Antibody variants against a bacterial Xcc1710-like protein

This site on a bacterial Xcc1710-like domain-containing protein posed a mixed chemical problem. Arginines and polar strand residues lay beside exposed hydrophobic side chains, so an antibody had to cover greasy surface while leaving charged groups with water or a partner. All structures and binding changes described here are computational predictions rather than experimental observations.

Target sequence: MRFTLEGDANRYLITRYGPGWINVNEREFHQSLLVSPEKIIADWPPQSLADCTESHFAAIAVLEPEIVLLGTGTRQQFPHPRLLRPLISQGIGVETMDTAAACRTYNIVMLENRRVVAALMMIGA

Starting antibody Fv: VH: QVQLQQSGPRLVRPSQTLSLTCAISGDSITNSNHVWSWIRQSPSRGLEWLGRTLYYASWLNDYAVSVKSRITVNPDTSRNQFTLQLNSVTPEDTALYYCARENVNGLENEGPLLDYWGQGTLVTVSS VL: QSALTQPASVSGSPGQSITISCTGTSSNLGKNSLVNWYQQHPDKAPKVLLYENSKRASGVSSRFSGSKSGNTASLTISGLQAEDQADYHCSSDVFFLYWVFGGGTKLTVL

Here is the predicted structure of the unmutated complex.
């Protein structure tokens, strides 16, 4: 289900967040997820950056974003550069930040009509 | 100790560009926990948010739909300030203009809220 | 034509309690919204009182309290004092993208 703001196309929007949860439009999520303007991928497998593999990032590349906003949970953490290879090799930009910042930045970038994916791990409770 | 100091002309003719500056002290315009906004106030419309600029790896802007076609907010990192430009003004743009800092919601930040405001600049648009 | 609706004025006597309402829509003042309240004395910039619906900003008296139910937020001032005479504005951030404000309420302390 997609949310519409005045003057905007129907697109997925991150409407709120808190410890252990993220709302996209009218749905509440409690597990890591990928959000794009057209699609939500619930249950993105890694729960933390330590759980990530190259294949988790390769899955993001299938969505063909120009930029990925990686929300690493409560605090910004930096992935090992090898993990990002599937994205970087395709010219996809990656910006890493805490999940709260990723949620806010996703909404801004999406409304500027850029092809963005937010890859979000939950803020700790 | 955070202070926002406004400057700019107080009288603007119809169809011209309104231009105001907000200088920041006690904080950095590139602080990623903060967002830099312009708000105006008039008796008929009350407080009205106009737009903002913020720095997350690059400069981003958001503008109110009501002014989106006429507004630009520009950061100036070398002077630690940001400006408002509002094109093609009419008497309906007469208002008290404020710059303000938004403190974003985060683990160690209380927000979202507009926690520091400039002193205000009354801008009159008339012939 | 404010996006949020507040009464234009309210009055009370010293020591009384008053409540100022702020009503919006499900999109600008709903379950995902966080409401702020600002106090503005004459010729001064607004000053934050409450944020996140009910949390008091630093240095704000416990006489100020807030709540939100449905599409309506409320600011309550107990133990009214002469210094509370001011304009009061509610606001909501809409999905971290833009702010909307109420029309403001002038509080008179009689």
């Amino acid at each position: 289900m997609r949310f519409t703001l005045e003057g905007d196309a129907n697109r997925y929007l991150i409407t709120r967040y808190g410890p252990g949860w993220i709302n996209v439009n009218e749905r509440e999520f409690h597990q890591s997820l990928l959000v794009s303007p057209e699609k939500i991928i619930a249950d993105w497998p890694p729960q933390s950056l330590a759980d990530c593999t190259e294949s988790h990032f390769a899955a993001i590349a299938v969505l063909e974003p120009e930029i990925v906003l990686l929300g690493t949970g409560t605090r910004q953490q930096f992935p090992h550069p090898r993990l990002l290879r599937p994205l970087i090799s395709q010219g996809i930009g990656v910006e890493t930040m805490d999940t709260a910042a990723a949620c806010r930045t996703y909404n801004i970038v999406m409304l500027e009509n850029r092809r963005v994916v937010a890859a979000l791990m939950m803020i700790g409770a | 100790q955070v202070q926002l100091q406004q400057s700019g002309p107080r009288l603007v003719r119809p169809s011209q560009t309104l231009s105001l500056t907000c200088a920041i002290s006690g904080d950095s315009i590139t602080n990623s926990n903060h967002v830099w906004s312009w708000i105006r106030q008039s008796p008929s419309r009350g407080l009205e948010w106009l737009g903002r600029t913020l720095y997350y790896a690059s400069w981003l802007n958001d503008y109110a739909v009501s002014v989106k076609s006429r507004i630009t907010v520009n950061p100036d990192t070398s002077r630690n300030q940001f400006t408002l430009q509002l094109n093609s003004v009419t008497p309906e743009d007469t208002a008290l203009y404020y710059c303000a800092r938004e403190n974003v919601n985060g683990l160690e930040n209380e927000g979202p809220l507009l926690d520091y405001w400039g002193q205000g600049t009354l801008v009159t648009v008339s012939s | 034509q404010s996006a949020l609706t507040q009464p234009a004025s309210v009055s009370g006597s010293p020591g009384q309690s008053i409540t100022i309402s702020c009503t919006g829509t499900s999109s600008n003042l709903g379950k995902n919204s966080l409401v702020n309240w600002y106090q503005q004395h004459p010729d001064k910039a607004p000053k934050v009182l409450l944020y996140e619906n009910s949390k008091r900003a630093s240095g704000v008296s416990s006489r100020f309290s807030g709540s939100k139910s449905g599409n309506t937020a409320s600011l309550t001032i107990s133990g009214l004092q002469a210094e509370d005479q001011a304009d009061y504005h509610c606001s909501s951030d809409v999905f971290f993208l833009y702010w909307v404000f109420g029309g403001g309420t002038k509080l008179t302390v009689l």

Numbering is sequential along each chain and follows no antibody scheme. Antibody residues are labelled heavy or light, and unlabelled residues belong to the target.

At the start, light Phe95, Phe96 and Leu97 in CDR-L3 covered a patch that included Leu13, Tyr17 and Leu111. Light Asp93 formed a salt bridge with Arg16, while heavy Tyr56 and Val104 met the helical Arg104.

1. Heavy leucine 54 to isoleucine, with light phenylalanine 95 to methionine, made binding far less likely, by the model. Heavy Leu54 had rested against Ile108, and the light Phe95 ring against Phe3, Leu5, Leu13 and Thr15. The variant could not be placed reliably on the target, so loss of the ring is only a possible explanation. The starting design was kept.

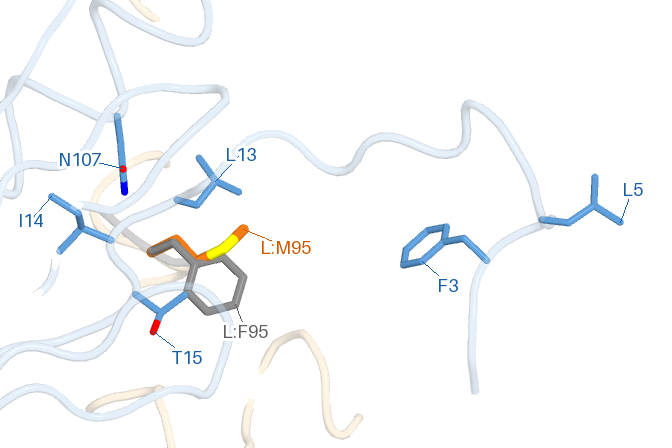
Light phenylalanine 95 to methionine, with the old side chain gray, the new one orange, and target residues including Leu5 and Leu13 blue. Here and below, any dashes link polar atoms that lie close in one sampled model; only those that persist from model to model count as bonds in the text.

2. Light phenylalanine 95 to tyrosine gave a variant predicted more likely to bind, and it became the best design so far. Tyrosine preserved the packing with Leu5, Leu13 and Thr15 and the backbone hydrogen bond to Asn107. Its hydroxyl may suit a partly exposed position, but the contacts did not explain the gain: the Phe3 contact disappeared, as did some heavy-chain interactions.

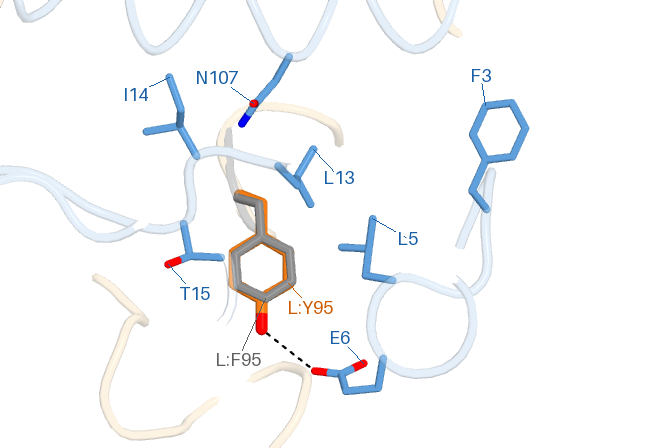
Light phenylalanine 95 to tyrosine, beside Leu5, Leu13 and Thr15.

3. With light serine 27 to glycine and light phenylalanine 96 to methionine, the model found binding less likely. Light Ser27 had only grazed Glu6. The methionine retained the ring's neighbours, Arg16, Tyr17 and Arg104, and added Ile14 and Cys103, while light Leu97 lost Ile108. A flexible chain may be a poor substitute for a flat ring among arginines, though the glycine could also have contributed.

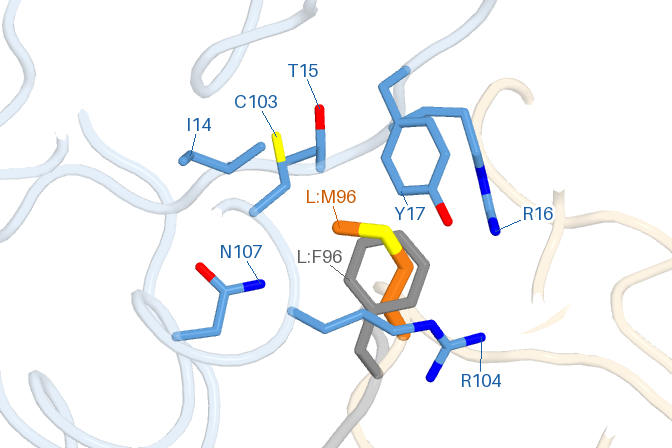
Light phenylalanine 96 to methionine, among Arg16, Tyr17 and Arg104.

4. Heavy asparagine 105 to aspartate and heavy glycine 106 to proline raised the modelled likelihood of binding, and both were carried forward. The asparagine had brushed Arg104, and the aspartate made no lasting contact. Proline reached Ala100 and Ile123 where glycine had held nothing, although heavy Leu54 and Leu60 left Ile108. New packing and a stiffer CDR-H3 are plausible reasons, but the mutations' shares were not separated here.

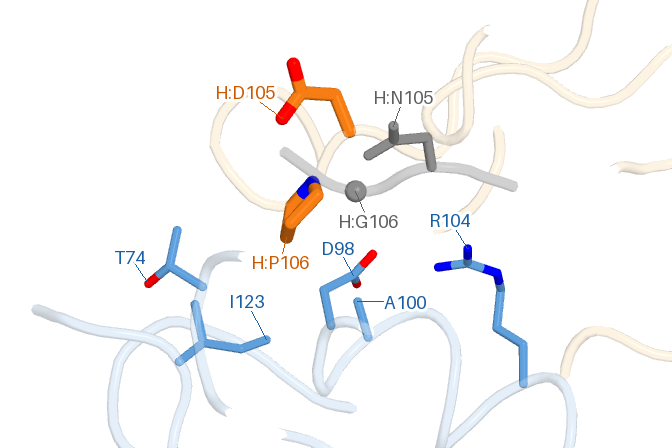
Heavy asparagine 105 to aspartate and glycine 106 to proline, near Ala100, Arg104 and Ile123.

5. Light asparagine 32 to aspartate left binding about as likely, by the model, and was not adopted. This CDR-L1 residue kept its hydrogen bonds to Thr15 and Asn23 and gained a backbone hydrogen bond with Arg16. It also brought a negative charge close to Glu26, which may have cancelled any benefit.

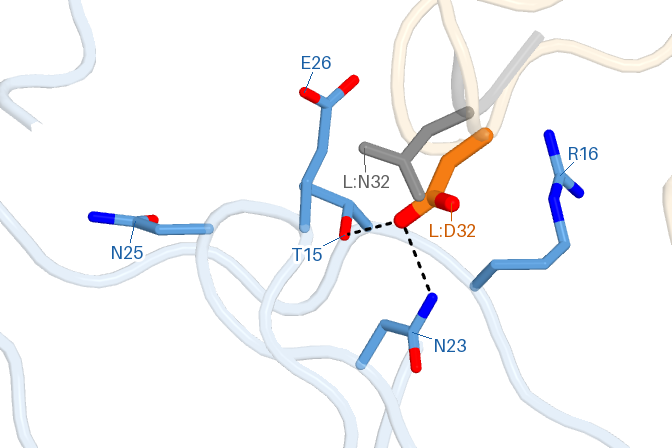
Light asparagine 32 to aspartate, with Thr15, Asn23 and Glu26.

6. A variant combining heavy valine 104 to threonine with light phenylalanine 96 to tryptophan was predicted far less likely to bind. Threonine added a hydrogen bond to Arg104, and tryptophan kept the phenylalanine's partners. However, heavy Leu107 lost Thr74 and light Asn32 lost its bond to Thr15, perhaps because the larger ring displaced the surrounding loops.

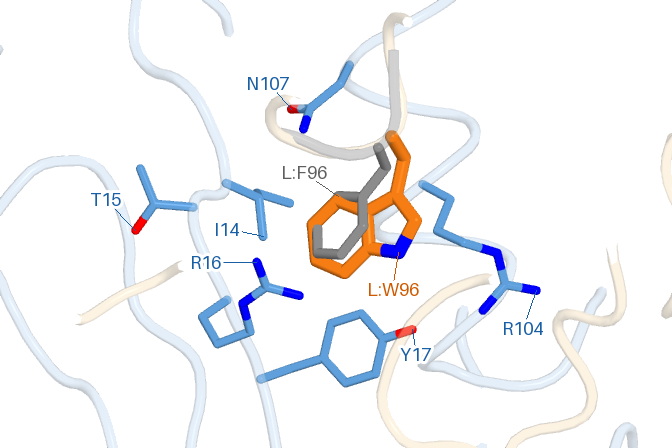
Light phenylalanine 96 to tryptophan, against Arg16, Tyr17 and Arg104.

7. Heavy proline 106 to leucine sharply lowered the computed likelihood of binding. Leucine still touched Ala100 but no longer Ile123, and light Phe96 lost Thr15. This single mutation suggested that proline offered more than hydrophobic surface, probably its compact shape or its restraint of the backbone.

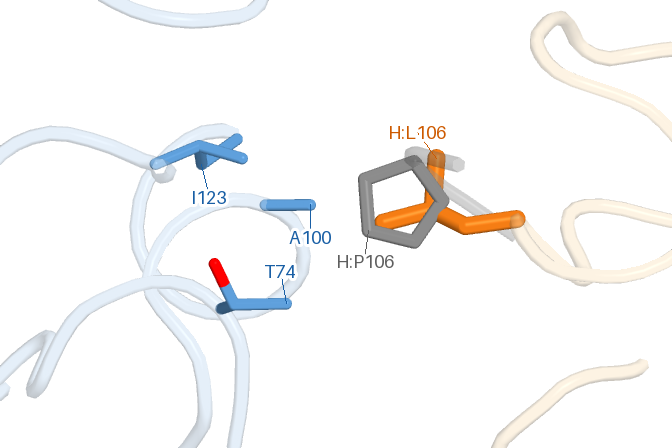
Heavy proline 106 to leucine, near Thr74, Ala100 and Ile123.

8. Light phenylalanine 96 to methionine, now with light leucine 97 to methionine, made binding less likely in the model. Light Met96 exchanged Thr15 for Ile14, while light Met97 gave up Leu5 and Ile108 and picked up Phe3. The loop remained hydrophobic, so side-chain shape seemed to matter at one or both positions.

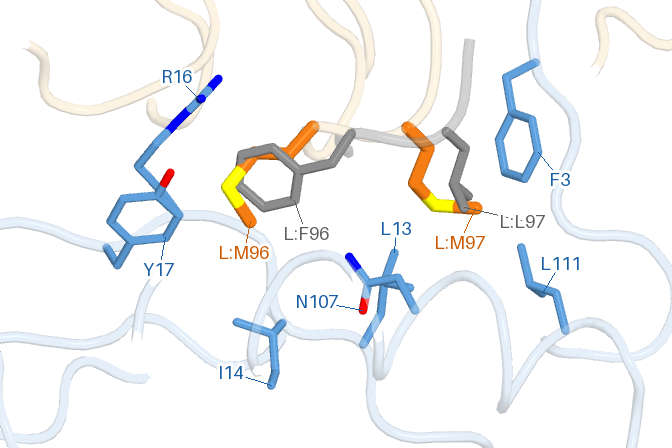
Light phenylalanine 96 and leucine 97, each to methionine, with Phe3, Tyr17 and Leu111.

9. After light leucine 97 to tryptophan, the antibody was far less likely to bind, by the model. Leucine had fitted among Leu5, Asn107, Ile108 and Leu111. The indole was probably too bulky for that space, although there was no trustworthy bound arrangement to inspect.

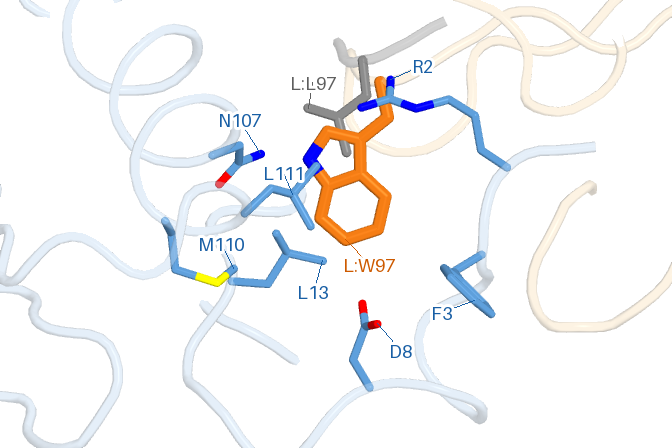
Light leucine 97 to tryptophan, with Phe3, Asn107 and Leu111.

10. Pairing heavy leucine 60 to threonine with light phenylalanine 96 to isoleucine made predicted binding far less likely. The heavy mutation removed a marginal contact with Thr105. Isoleucine kept Tyr17 and Arg104 and reached Cys103 but lost Thr15 and Arg16, suggesting that a short, branched side chain could not span the site as the ring had.

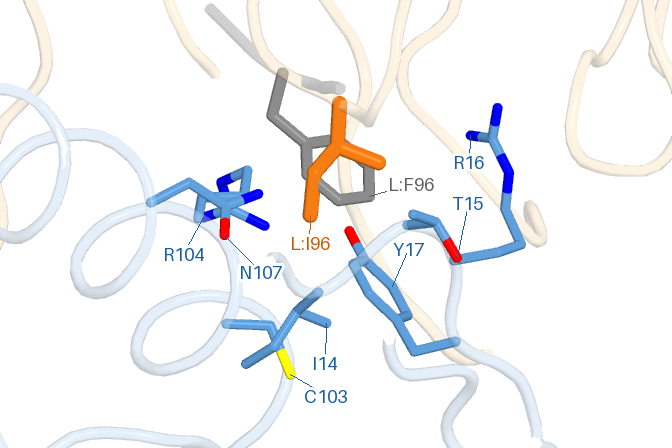
Light phenylalanine 96 to isoleucine, near Arg16, Tyr17 and Cys103.

11. Heavy valine 104 to glutamine and light asparagine 32 to serine produced a variant that the model judged less likely to bind. Glutamine stayed against Arg104 and added a hydrogen bond. Serine made a backbone bond with Arg16 but lacked the asparagine's bonds to Thr15 and Asn23, possibly because it was too short.

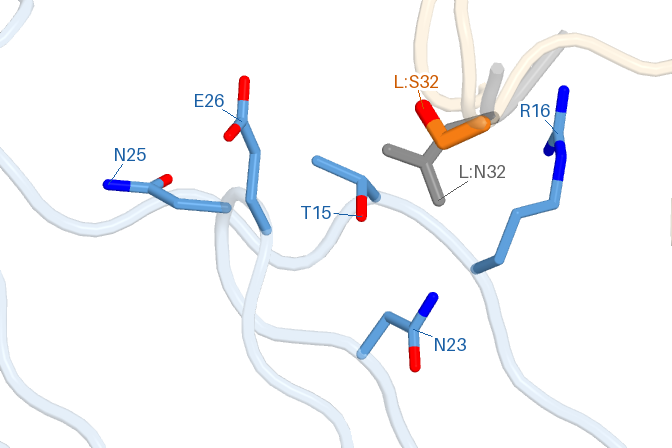
Light asparagine 32 to serine, beside Thr15, Arg16 and Asn23.

12. Light lysine 31 to glutamate, with light phenylalanine 96 to tyrosine, left the predicted chance of binding essentially unchanged, and neither was kept. The lysine's salt bridge to Glu26 vanished, as did the light Asn32 bond to Thr15. Tyrosine retained most of the ring packing and hydrogen-bonded to Arg16 and the Tyr17 backbone, so gains and losses may have balanced.

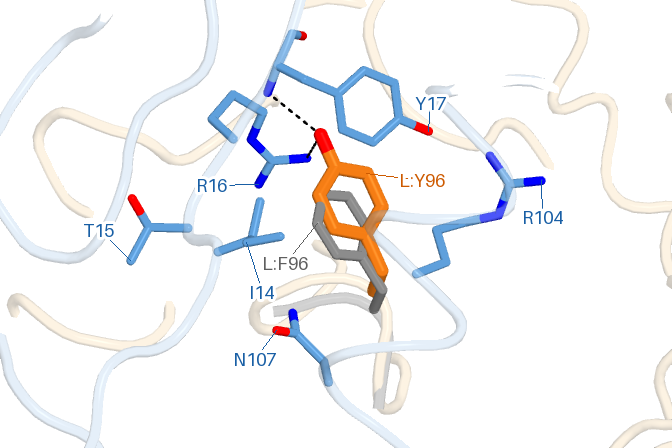
Light phenylalanine 96 to tyrosine, among Arg16, Tyr17 and Arg104.

13. When heavy valine 104 to glutamine accompanied light tyrosine 95 to asparagine, binding became less likely, by the model. Glutamine again hydrogen-bonded to Arg104. Light Asn95 preserved the backbone bond to Asn107 but lost the ring's packing with Phe3, Leu13 and Thr15, a plausible source of the decline.

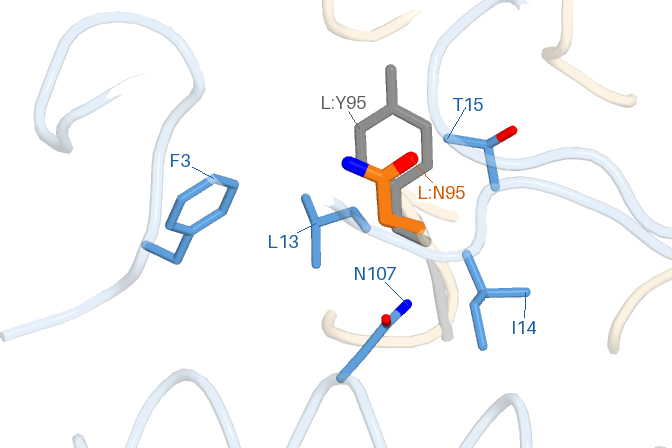
Light tyrosine 95 to asparagine, near Phe3, Leu13 and Asn107.

14. Heavy serine 32 to glycine plus light tyrosine 95 to glycine gave a variant modelled as far less likely to bind. The heavy position still only skimmed Arg104. Light Gly95 kept the backbone bond to Asn107 without any of the ring's packing, and light Asn32 lost its bond to Thr15. Either glycine may also have loosened its loop.

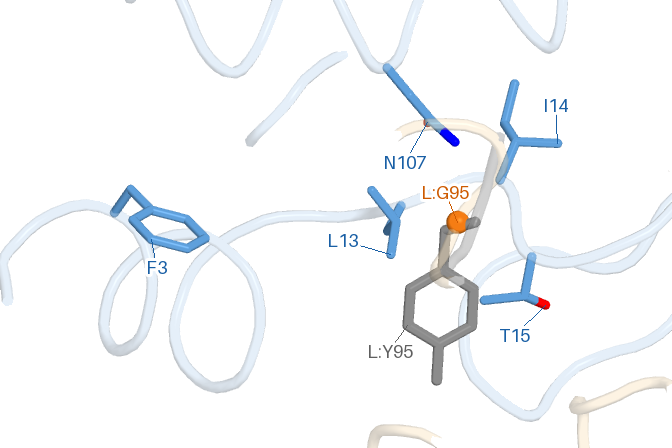
Light tyrosine 95 to glycine, with Leu13, Thr15 and Asn107.

15. Light tyrosine 98 to leucine reduced the predicted likelihood of binding. Neither side chain engaged the target steadily, and light Val94 even gained contact with Phe3, so the contacts offered no explanation. The tyrosine may have supported CDR-L3 from within the antibody.

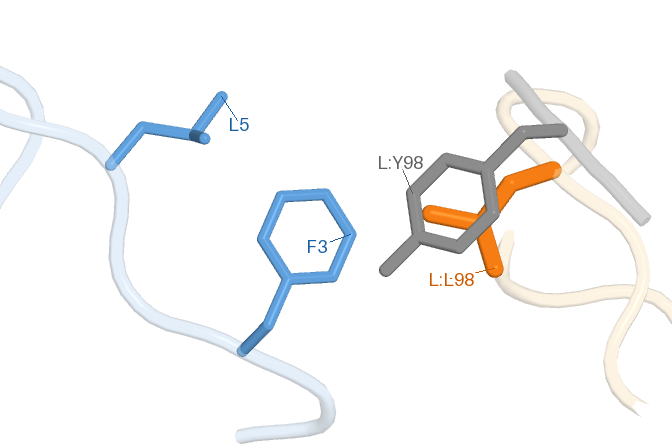
Light tyrosine 98 to leucine, with Phe3 and Leu5.

16. With heavy serine 32 to arginine and heavy valine 35 to aspartate, the antibody was far more likely to bind, by the model, and both CDR-H1 mutations were kept. Where serine had grazed Arg104, arginine hydrogen-bonded to Gln76. Aspartate replaced a valine that had no stable target contact and came just within reach of Arg104, possibly complementing its charge. Elsewhere, heavy Glu110 gained a backbone hydrogen bond with Arg16, and light Phe96 reached Ile14. Neither mutation was tested alone.

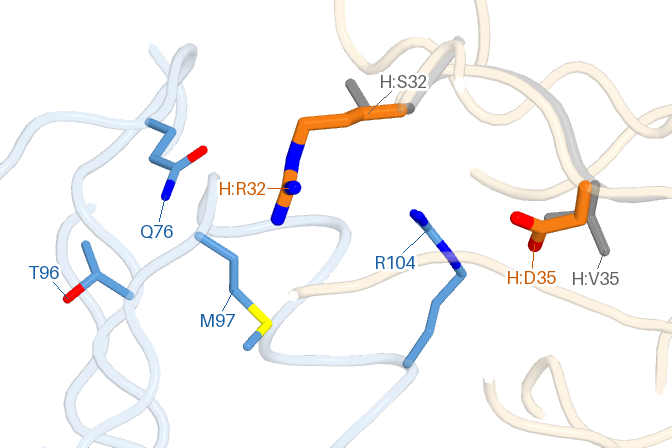
Heavy serine 32 to arginine and valine 35 to aspartate, near Gln76 and Arg104.

That variant was the best overall, with a confidently modelled interface, and was predicted far more likely to bind than the start. It carried light Tyr95 together with heavy Arg32, Asp35, Asp105 and Pro106.

Final design: VH: QVQLQQSGPRLVRPSQTLSLTCAISGDSITNRNHDWSWIRQSPSRGLEWLGRTLYYASWLNDYAVSVKSRITVNPDTSRNQFTLQLNSVTPEDTALYYCARENVDPLENEGPLLDYWGQGTLVTVSS VL: QSALTQPASVSGSPGQSITISCTGTSSNLGKNSLVNWYQQHPDKAPKVLLYENSKRASGVSSRFSGSKSGNTASLTISGLQAEDQADYHCSSDVYFLYWVFGGGTKLTVL

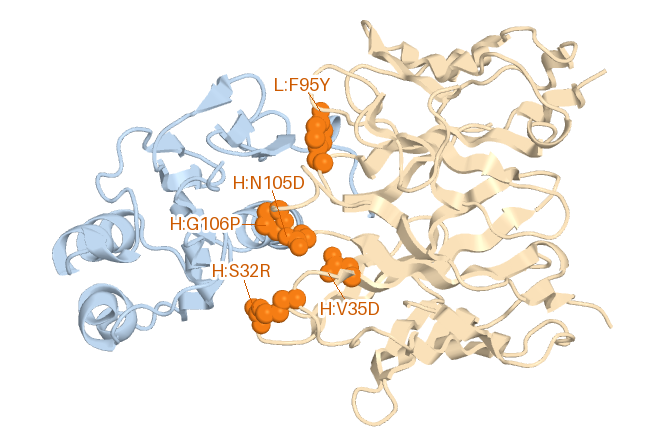
The final complex, with the target pale blue, the antibody pale orange and side chains that differ from the start as orange spheres.

For this target, the predictions favored a closely fitted hydrophobic CDR-L3. That meant an aromatic ring at light 95, preferably tyrosine, over Leu13 and Thr15; phenylalanine, or perhaps tyrosine, at light 96 between Arg16 and Arg104; and leucine at light 97 against the helix. Light 98 did better as tyrosine than as leucine. Around this core, the favored design had light Asp93 paired with Arg16 and light Asn32 bonded to Thr15 and Asn23, where aspartate also served. On the heavy chain, the model preferred proline at 106 against Ala100 and Ile123, and arginine at 32 combined with aspartate at 35.

The clearest changes to avoid, by the model, were tryptophan at light 97 and leucine at heavy 106. Evidence from paired mutations also argued against non-aromatic residues at light 95 or 96, tryptophan at light 96 and serine at light 32. Polar replacements for heavy Val104 added hydrogen bonds but appeared only in variants predicted less likely to bind, so an extra bond alone was a poor guide.